# Shaping an antibody against a GFA family protein

Let's begin with an arginine. It sits at the end of a strand, just before a loop, with a glutamate close by in the sequence on either side. It belongs to our target, a GFA family protein from Gammaproteobacteria.

Here is the target: MSSKYGGCACGSVRYKVSGNPLSVHACHCTDCQTLSGSAFGLSMLLNAADIELTRGEPGINDFTASRDRMLRHYCPDCGVALWFSSPGDSSIVAVKPGTLDDTSSLRPIAHMWVRSAQPWLQLGDDVPVFQEQPTLAELLELAKKAGFG

And here is our starting antibody Fv: VH: DVQLQESGPSLVKPSQTLSLTCSVTGDAQRFYYWSWIRKFPGNRLEYMGFVNFADVPKYNPSLKSRISITRDTSKNQYYLDLNSVTTEDTATYYCANGILEYWGQGTLVTVSA VL: DIVLTQSPATLSVTPGNSVSLSCRASQSVEDFLHWYQQKSHESPRLLIKYATESVSGIPSRFSGSGSGTDFTLSINSVETEDFGMYFCQQRYDDPWTFGGGTKLEIK

Modelled complex:
């Protein structure tokens, strides 16, 4: 795969992604609505080995939302979240793919936590929808069928 | 509010493994790069490599077969192992974090029989 | 490897005067060029990042300019505490490399 580039809003933190994403999915839970300040959180799962900083260094927030402890990697200058990781296993990261320079081909392979989705949303008709959350294994299997991985 | 301190032997014999520890105080969790740099006699600096927040290392190719950088976040420490040293590895070794904004004070390691 | 050539190797200056230190890269490094100071018996200290960006806690008399292959560190009105070694570093391509340094000394 060709390298893709991205970064924060102010340009202070930049990154490069090599390799294929493991998944791109939308989470409609209320934590993701809060963390994104939007209708849902879009996440692109990557092996951590496939992401490289090209400029700056993110700060890291270590916090608990609901019952999930997470590390939020953000631009210290403008505050934009770039990716999330788990303190227990950082081998996979969830990039916020809206921070990529080219977002024109982004499409989720699944929607999860739809039971709390904002009611005005019209979700895609060709991807699985989960009222709550699939297992990681289920999500990755769906992503593989959609050409990820 | 972040401080780094190198520790380890000041004298190592040729063919042995040089092992150093960097102890970090302050907010150690926030760094993306956990780096080692060395300064040779004659003021030449060499970037040796790093391990990142996800334990993925990247090494200077000149050292690739000999170098290992690892970390233990529960102890706020990270480590350099350099195998099969020669007298050419005599240098002052520094640990550093960030975009090389935070440096330890350095430790001189002499490789001599 | 990208070679960074610093000149001059030694620069003697009377305090109060201004100086410029040169760093030339063997190929373009865009703006991924950083400047460090190292005084005797101290570790390096970051002065300028990304060719021109100031670093918190660094006196405003230090400034950087240039892009691509030619870079300059300027010290306006040198103070006695500024004497020591100055290094440039590129983080554009692997392996990351440093220049050979410029020694700034009292005239």
């Amino acid at each position: 795969m060709s390298s893709k580039y991205g970064g924060c809003a102010c340009g202070s933190v930049r990154y490069k992604v090599s390799g294929n994403p493991l998944s791109v999915h939308a989470c409609h839970c209320t934590d993701c609505q809060t963390l994104s300040g939007s209708a849902f959180g879009l996440s692109m799962l990557l092996n951590a080995a496939d992401i490289e900083l090209t400029r700056g260094e993110p700060g890291i927030n270590d916090f608990t939302a609901s019952r999930d402890r997470m590390l939020r990697h953000y631009c210290p200058d403008c505050g934009v979240a770039l990716w999330f990781s788990s303190p227990g296993d950082s081998s996979i990261v969830a990039v916020k793919p809206g921070t990529l320079d080219d977002t024109s081909s982004l499409r989720p392979i699944a929607h999860m936590w739809v039971r709390s989705a904002q009611p005005w949303l019209q979700l895609g008709d060709d991807v699985p929808v989960f009222q709550e959350q699939p297992t990681l294994a289920e999500l990755l299997e769906l992503a593989k069928k959609a050409g990820f991985g | 509010d972040v401080q780094l301190q190198e520790s380890g032997p000041s004298l190592v014999k040729p063919s042995q493994t040089l092992s150093l520890t960097c102890s970090v105080t302050g907010d150690a969790q926030r760094f993306y790069y956990w780096s080692w740099i060395r300064k040779f006699p004659g003021n030449r600096l060499e970037y040796m490599g790093f391990v990142n927040f996800a334990d993925v290392p990247k090494y200077n190719p000149s050292l690739k077969s000999r170098i290992s950088i690892t970390r233990d976040t529960s102890k706020n420490q990270y480590y350099l192992d350099l195998n099969s040293v020669t007298t050419e590895d005599t240098a002052t070794y520094y640990c550093a974090n960030g975009i090389l904004e935070y440096w330890g004070q350095g430790t001189l390691v002499t490789v001599s029989a | 490897d990208i070679v960074l050539t610093q000149s001059p190797a030694t620069l003697s200056v009377t305090p109060g005067n201004s100086v410029s230190l040169s760093c030339r890269a063997s190929q373009s490094v865009e703006d991924f060029l950083h400047w460090y100071q190292q005084k005797s018996h101290e570790s390096p200290r970051l002065l300028i990042k990304y060719a021109t960006e100031s670093v918190s806690g660094i006196p405003s008399r230090f400034s950087g300019s240039g892009s691509g292959t030619d870079f300059t560190l300027s010290i306006n009105s040198v103070e006695t505490e500024d004497f020591g070694m100055y290094f440039c570093q590129q983080r554009y391509d692997d392996p990351w490399t440093f220049g050979g340094g410029t020694k700034l000394e009292i005239k």

Every structure and binding effect here is computed rather than measured, and may be mistaken. Antibody residues carry HC or LC, for heavy or light chain, and are numbered sequentially along each chain. Unprefixed residues are the target's.

Our arginine, R55, starts out forming salt bridges with LC D31 and LC E53 and resting against LC Y50. Nearby, HC Y32 and HC F53 cover a patch that includes L53, P58, H73, W83 and V93, while HC K58 pairs with E52.

## 1. LC F32Y + LC E53Q

Our first candidate is LC F32Y + LC E53Q, and the predicted effect is positive. In CDR-L1, phenylalanine only grazes T54 and R55, whereas tyrosine hydrogen-bonds to the T54 backbone and leans on R55. In CDR-L2, glutamine gives up a salt bridge to R55. The new hydrogen bond may outweigh that loss, though neither mutation is tested alone. This becomes the current lead.

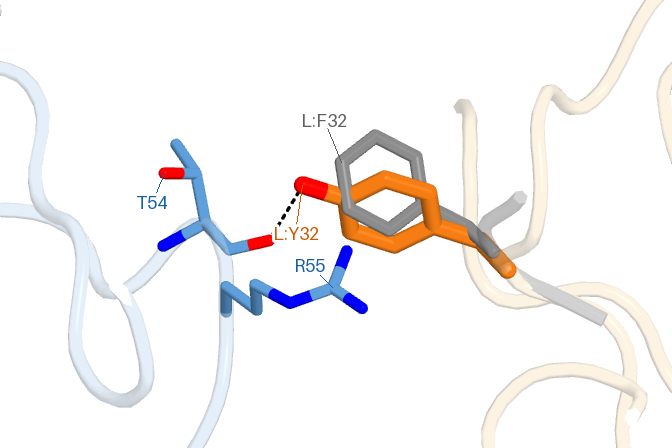
LC F32Y beside T54 and R55, with the old side chain gray, the new one orange and target residues blue. Throughout, dashed lines are the polar contacts of just the one model drawn; some don't hold up in repeat predictions, and the text doesn't count them.

## 2. HC I99E

For HC I99E, in CDR-H3, the predicted effect is also positive. Isoleucine hardly reaches E57. Glutamate settles against G56 and E57 and hydrogen-bonds to their backbone. That puts two negative charges close together, but the backbone bonds appear to be worth the cost. We keep it.

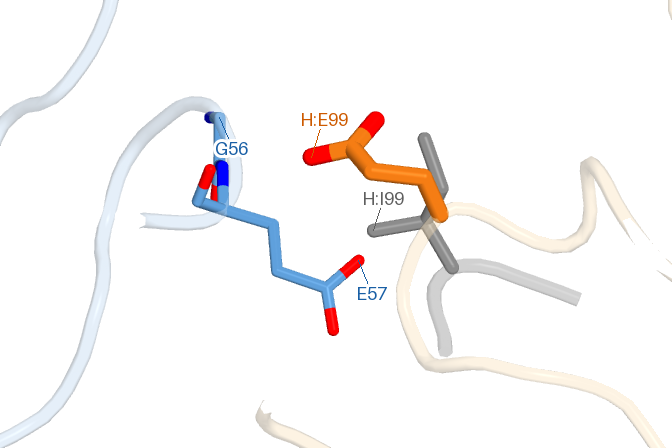
HC I99E with target G56 and E57.

## 3. HC Y33L + LC Y50R

HC Y33L + LC Y50R has a strongly negative predicted effect. In the current lead, HC Y33 in CDR-H1 touches L53 and bonds to its backbone, while LC Y50 in CDR-L2 lies against R55 and bonds to the G56 backbone. The candidate has no reliable modelled position, so we can only infer why: leucine lacks the hydroxyl, and arginine may repel R55.

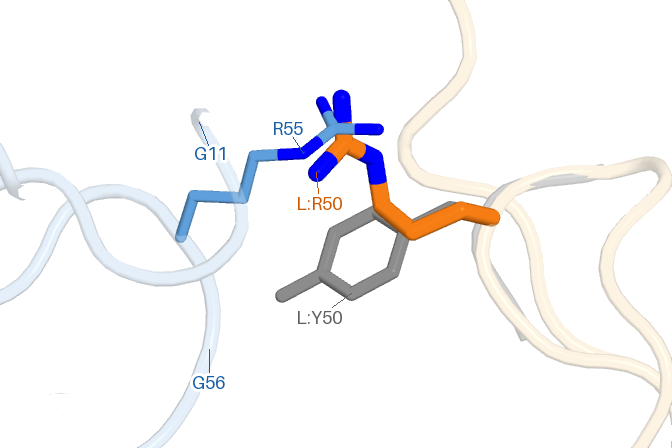
LC Y50R laid onto the earlier design's pose, with target G11, R55 and G56.

## 4. LC Y50N

Now take LC Y50N alone: the predicted effect is negative. Asparagine still touches R55 but loses the bond to G56, and LC Y32 loses its bond to T54. New contacts from HC Y32 to I60 and H73 evidently don't compensate. The tyrosine's reach seems to matter, and it stays.

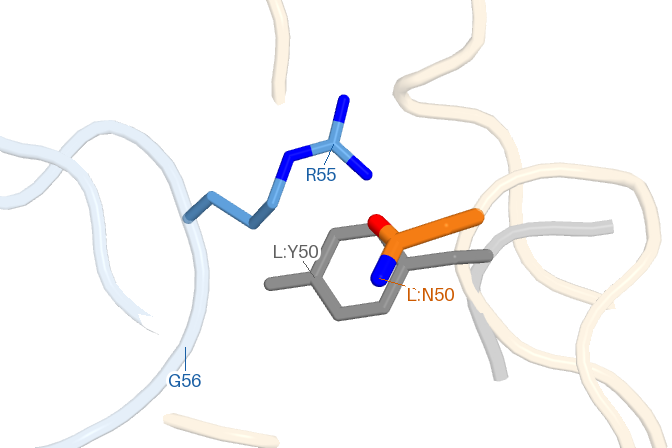
LC Y50N with target R55 and G56.

## 5. HC Y33H + HC F53A + LC D31E

With HC Y33H + HC F53A + LC D31E, the prediction is sharply negative. No convincing complex emerges. Alanine removes the CDR-H2 ring that meets H73, W83 and V93, histidine may miss the L53 backbone, and glutamate lengthens the CDR-L1 partner of R55. Any of these could contribute.

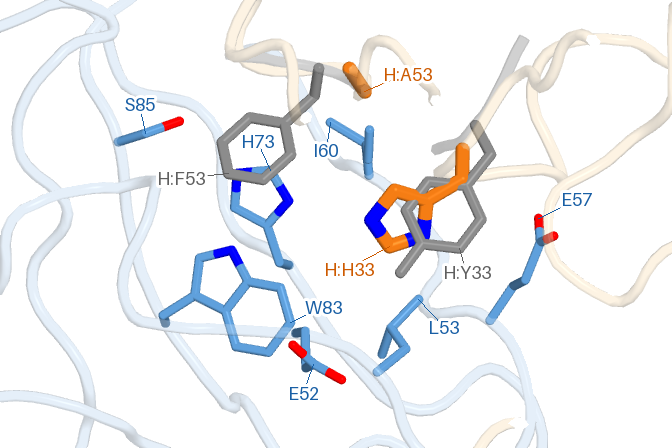
HC F53A + HC Y33H among target residues including L53, E57, H73 and W83.

## 6. HC Y33E + HC F53I + HC G98I

Next comes HC Y33E + HC F53I + HC G98I, with a large negative predicted effect. The antibody cannot be placed with confidence. Two rings that contact the target are gone, and an acid arrives near E57. Isoleucine may also crowd CDR-H3 where glycine just brushes E57. The current lead stands.

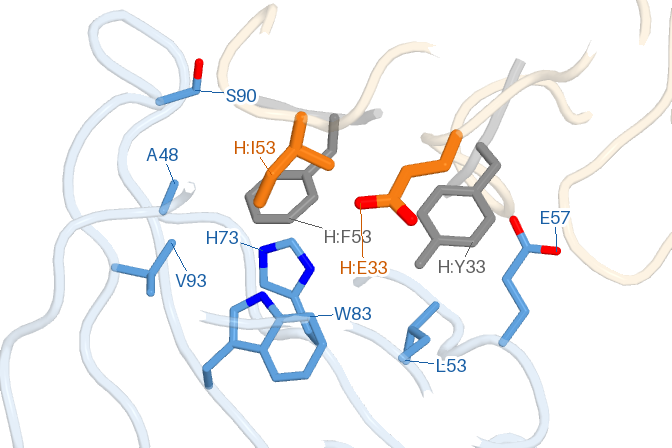
HC F53I + HC Y33E with target residues including L53, E57, H73, W83 and V93.

## 7. HC F31R + HC Y32K + LC D31N

The predicted effect of HC F31R + HC Y32K + LC D31N is strongly negative. Again there is no dependable pose. In CDR-H1, HC F31 only skims the target, but HC Y32 nestles against L53, E57, P58 and W83, where lysine probably replaces a ring poorly. Asparagine also removes the charge that pairs with R55.

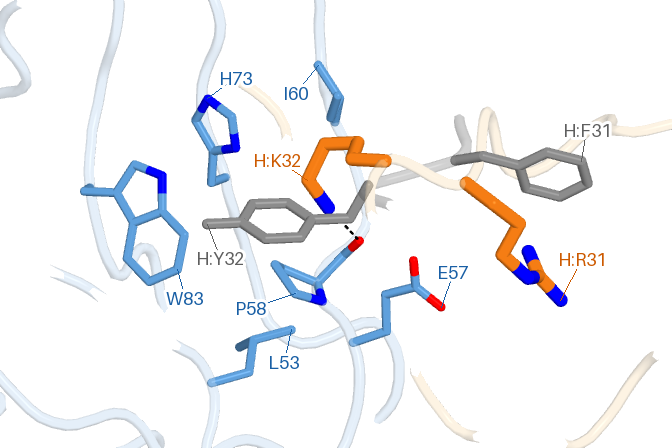
HC Y32K + HC F31R with target L53, E57, P58, I60, H73 and W83.

## 8. HC R30K + HC Y33R + HC E101S

With HC R30K + HC Y33R + HC E101S, the predicted effect is strongly positive. HC R33 trades the tyrosine's hydrogen bonds for a salt bridge with E57. HC K30 loses faint contacts with P58 and G59, and HC position 101 has no steady contact before or after. Elsewhere, two more hydrogen bonds to E57 disappear, and HC F53 leaves W83. The new charge pair is the likeliest explanation, although it isn't isolated. All three mutations join the current lead.

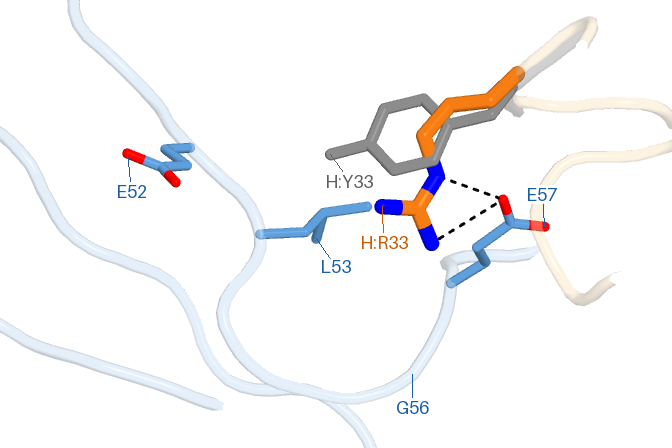
HC Y33R with target E52, L53, G56 and E57.

## 9. HC R33M + HC A54S + HC K58H

HC R33M + HC A54S + HC K58H comes out negative in the prediction. Methionine loses the salt bridge to E57, and histidine, in CDR-H2, loses the one to E52. The pose shifts: serine bonds to the A48 backbone, whereas alanine touched S90, and HC F53 exchanges H73, S90 and V93 for W83. Two lost charge pairs plausibly outweigh one new hydrogen bond, and we keep none of this.

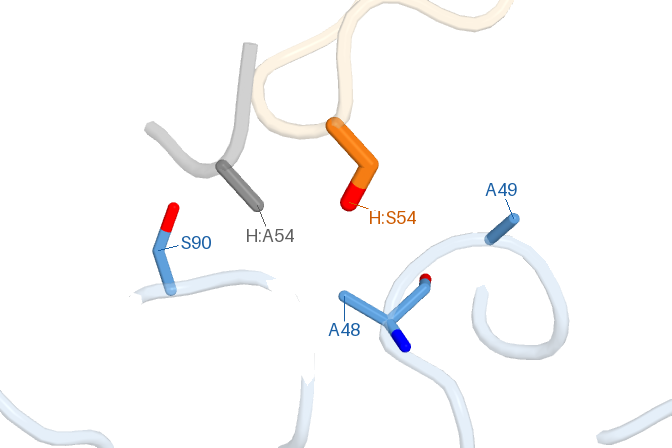
HC A54S with target A48, A49 and S90.

## 10. LC Y50S + LC D94W

For LC Y50S + LC D94W, we get a large negative predicted effect. No trustworthy arrangement is found. Serine is probably too short to reproduce the tyrosine's contacts with R55 and G56. Tryptophan in CDR-L3 removes a like charge near E52, but adds considerable bulk.

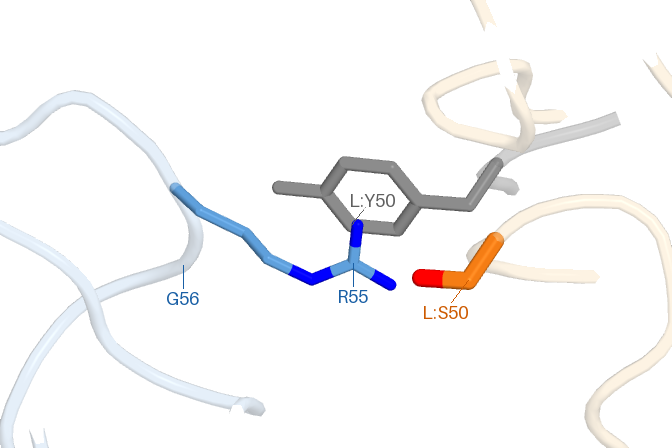
LC Y50S with target R55 and G56.

## 11. HC Q29R + HC F31I + LC P95H

Consider HC Q29R + HC F31I + LC P95H, whose predicted effect is positive. HC position 29 grazes I60 before and after, and the other two positions make no lasting target contact. The contacts don't explain this gain. We carry all three forward.

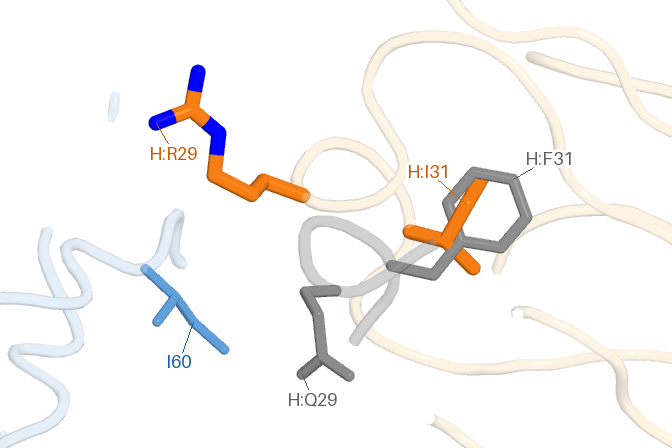
HC Q29R + HC F31I with target I60.

## 12. HC Y32F + HC F53N + HC E99Y

The prediction for HC Y32F + HC F53N + HC E99Y is strongly negative. Phenylalanine preserves the ring's packing but loses hydrogen bonds to H73 and W83. Asparagine bonds to H73 in place of packing against H73, S90 and V93. Tyrosine relieves the like charge near E57, yet no longer packs against that residue. Together, the losses seem to dominate.

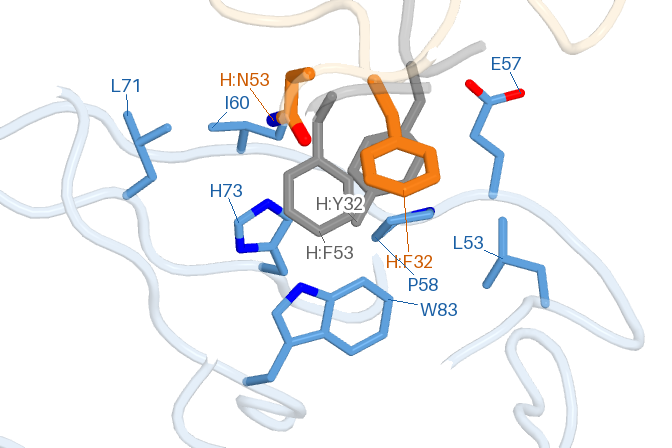
HC Y32F + HC F53N with target residues including L53, P58, I60, H73 and W83.

## 13. HC Y32R + LC Y50E

HC Y32R + LC Y50E gives a heavily negative predicted effect. Both tyrosines supply packing and hydrogen bonds, around H73 and W83 and around R55 and G56 respectively, and without them the pose is uncertain. Glutamate might seem a natural partner for R55, but it doesn't rescue this combination.

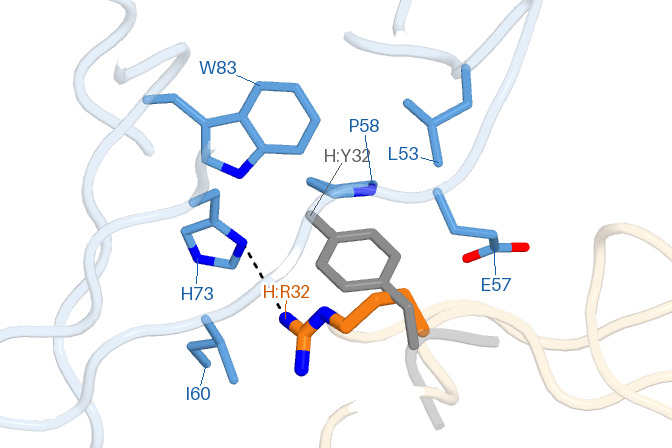
HC Y32R with target L53, E57, P58, I60, H73 and W83.

## 14. HC R33N + HC V56A + LC D31E

With HC R33N + HC V56A + LC D31E, the predicted effect is strongly negative. Asparagine offers E57 a hydrogen bond in place of arginine's salt bridge and packing. Alanine in CDR-H2 loses touch with A49. LC E31 keeps the bridge to R55, so suspicion falls mainly on the HC mutations.

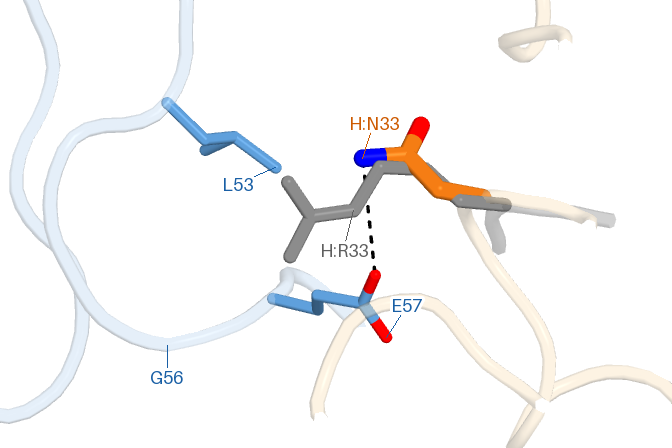
HC R33N with target L53, G56 and E57.

## What the predictions favor

The best design is candidate 11, predicted to be far better than the start, with a confidently modelled interface. It carries HC Q29R + R30K + F31I + Y33R + I99E + E101S and LC F32Y + E53Q + P95H.

Here is its sequence: VH: DVQLQESGPSLVKPSQTLSLTCSVTGDARKIYRWSWIRKFPGNRLEYMGFVNFADVPKYNPSLKSRISITRDTSKNQYYLDLNSVTTEDTATYYCANGELSYWGQGTLVTVSA VL: DIVLTQSPATLSVTPGNSVSLSCRASQSVEDYLHWYQQKSHESPRLLIKYATQSVSGIPSRFSGSGSGTDFTLSINSVETEDFGMYFCQQRYDDHWTFGGGTKLEIK

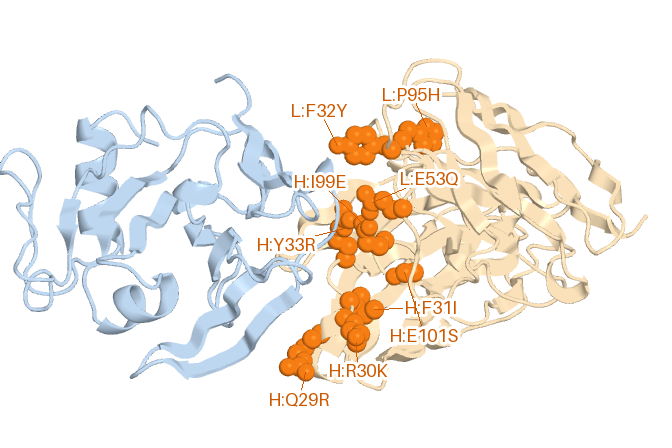
The final complex, with the target pale blue, the binder pale orange and side chains that differ from the start as orange spheres.

So what does this target want? First, the predictions favor polar groups that reach its backbone from T54 to E57: tyrosines at LC 32 and LC 50, and glutamate at HC 99. Only the last two are supported by single mutations.

Second, they favor opposite charges, with HC R33 facing E57, HC K58 facing E52 and LC D31 facing R55. Third, they favor rings at HC Y32 and HC F53 over the patch around H73, with HC V56 against A49.

Avoid shortening LC Y50. On the evidence of combined mutations, also avoid swapping that ring, HC Y32 or HC F53 for small or charged side chains, or giving up the positive charge at HC 33.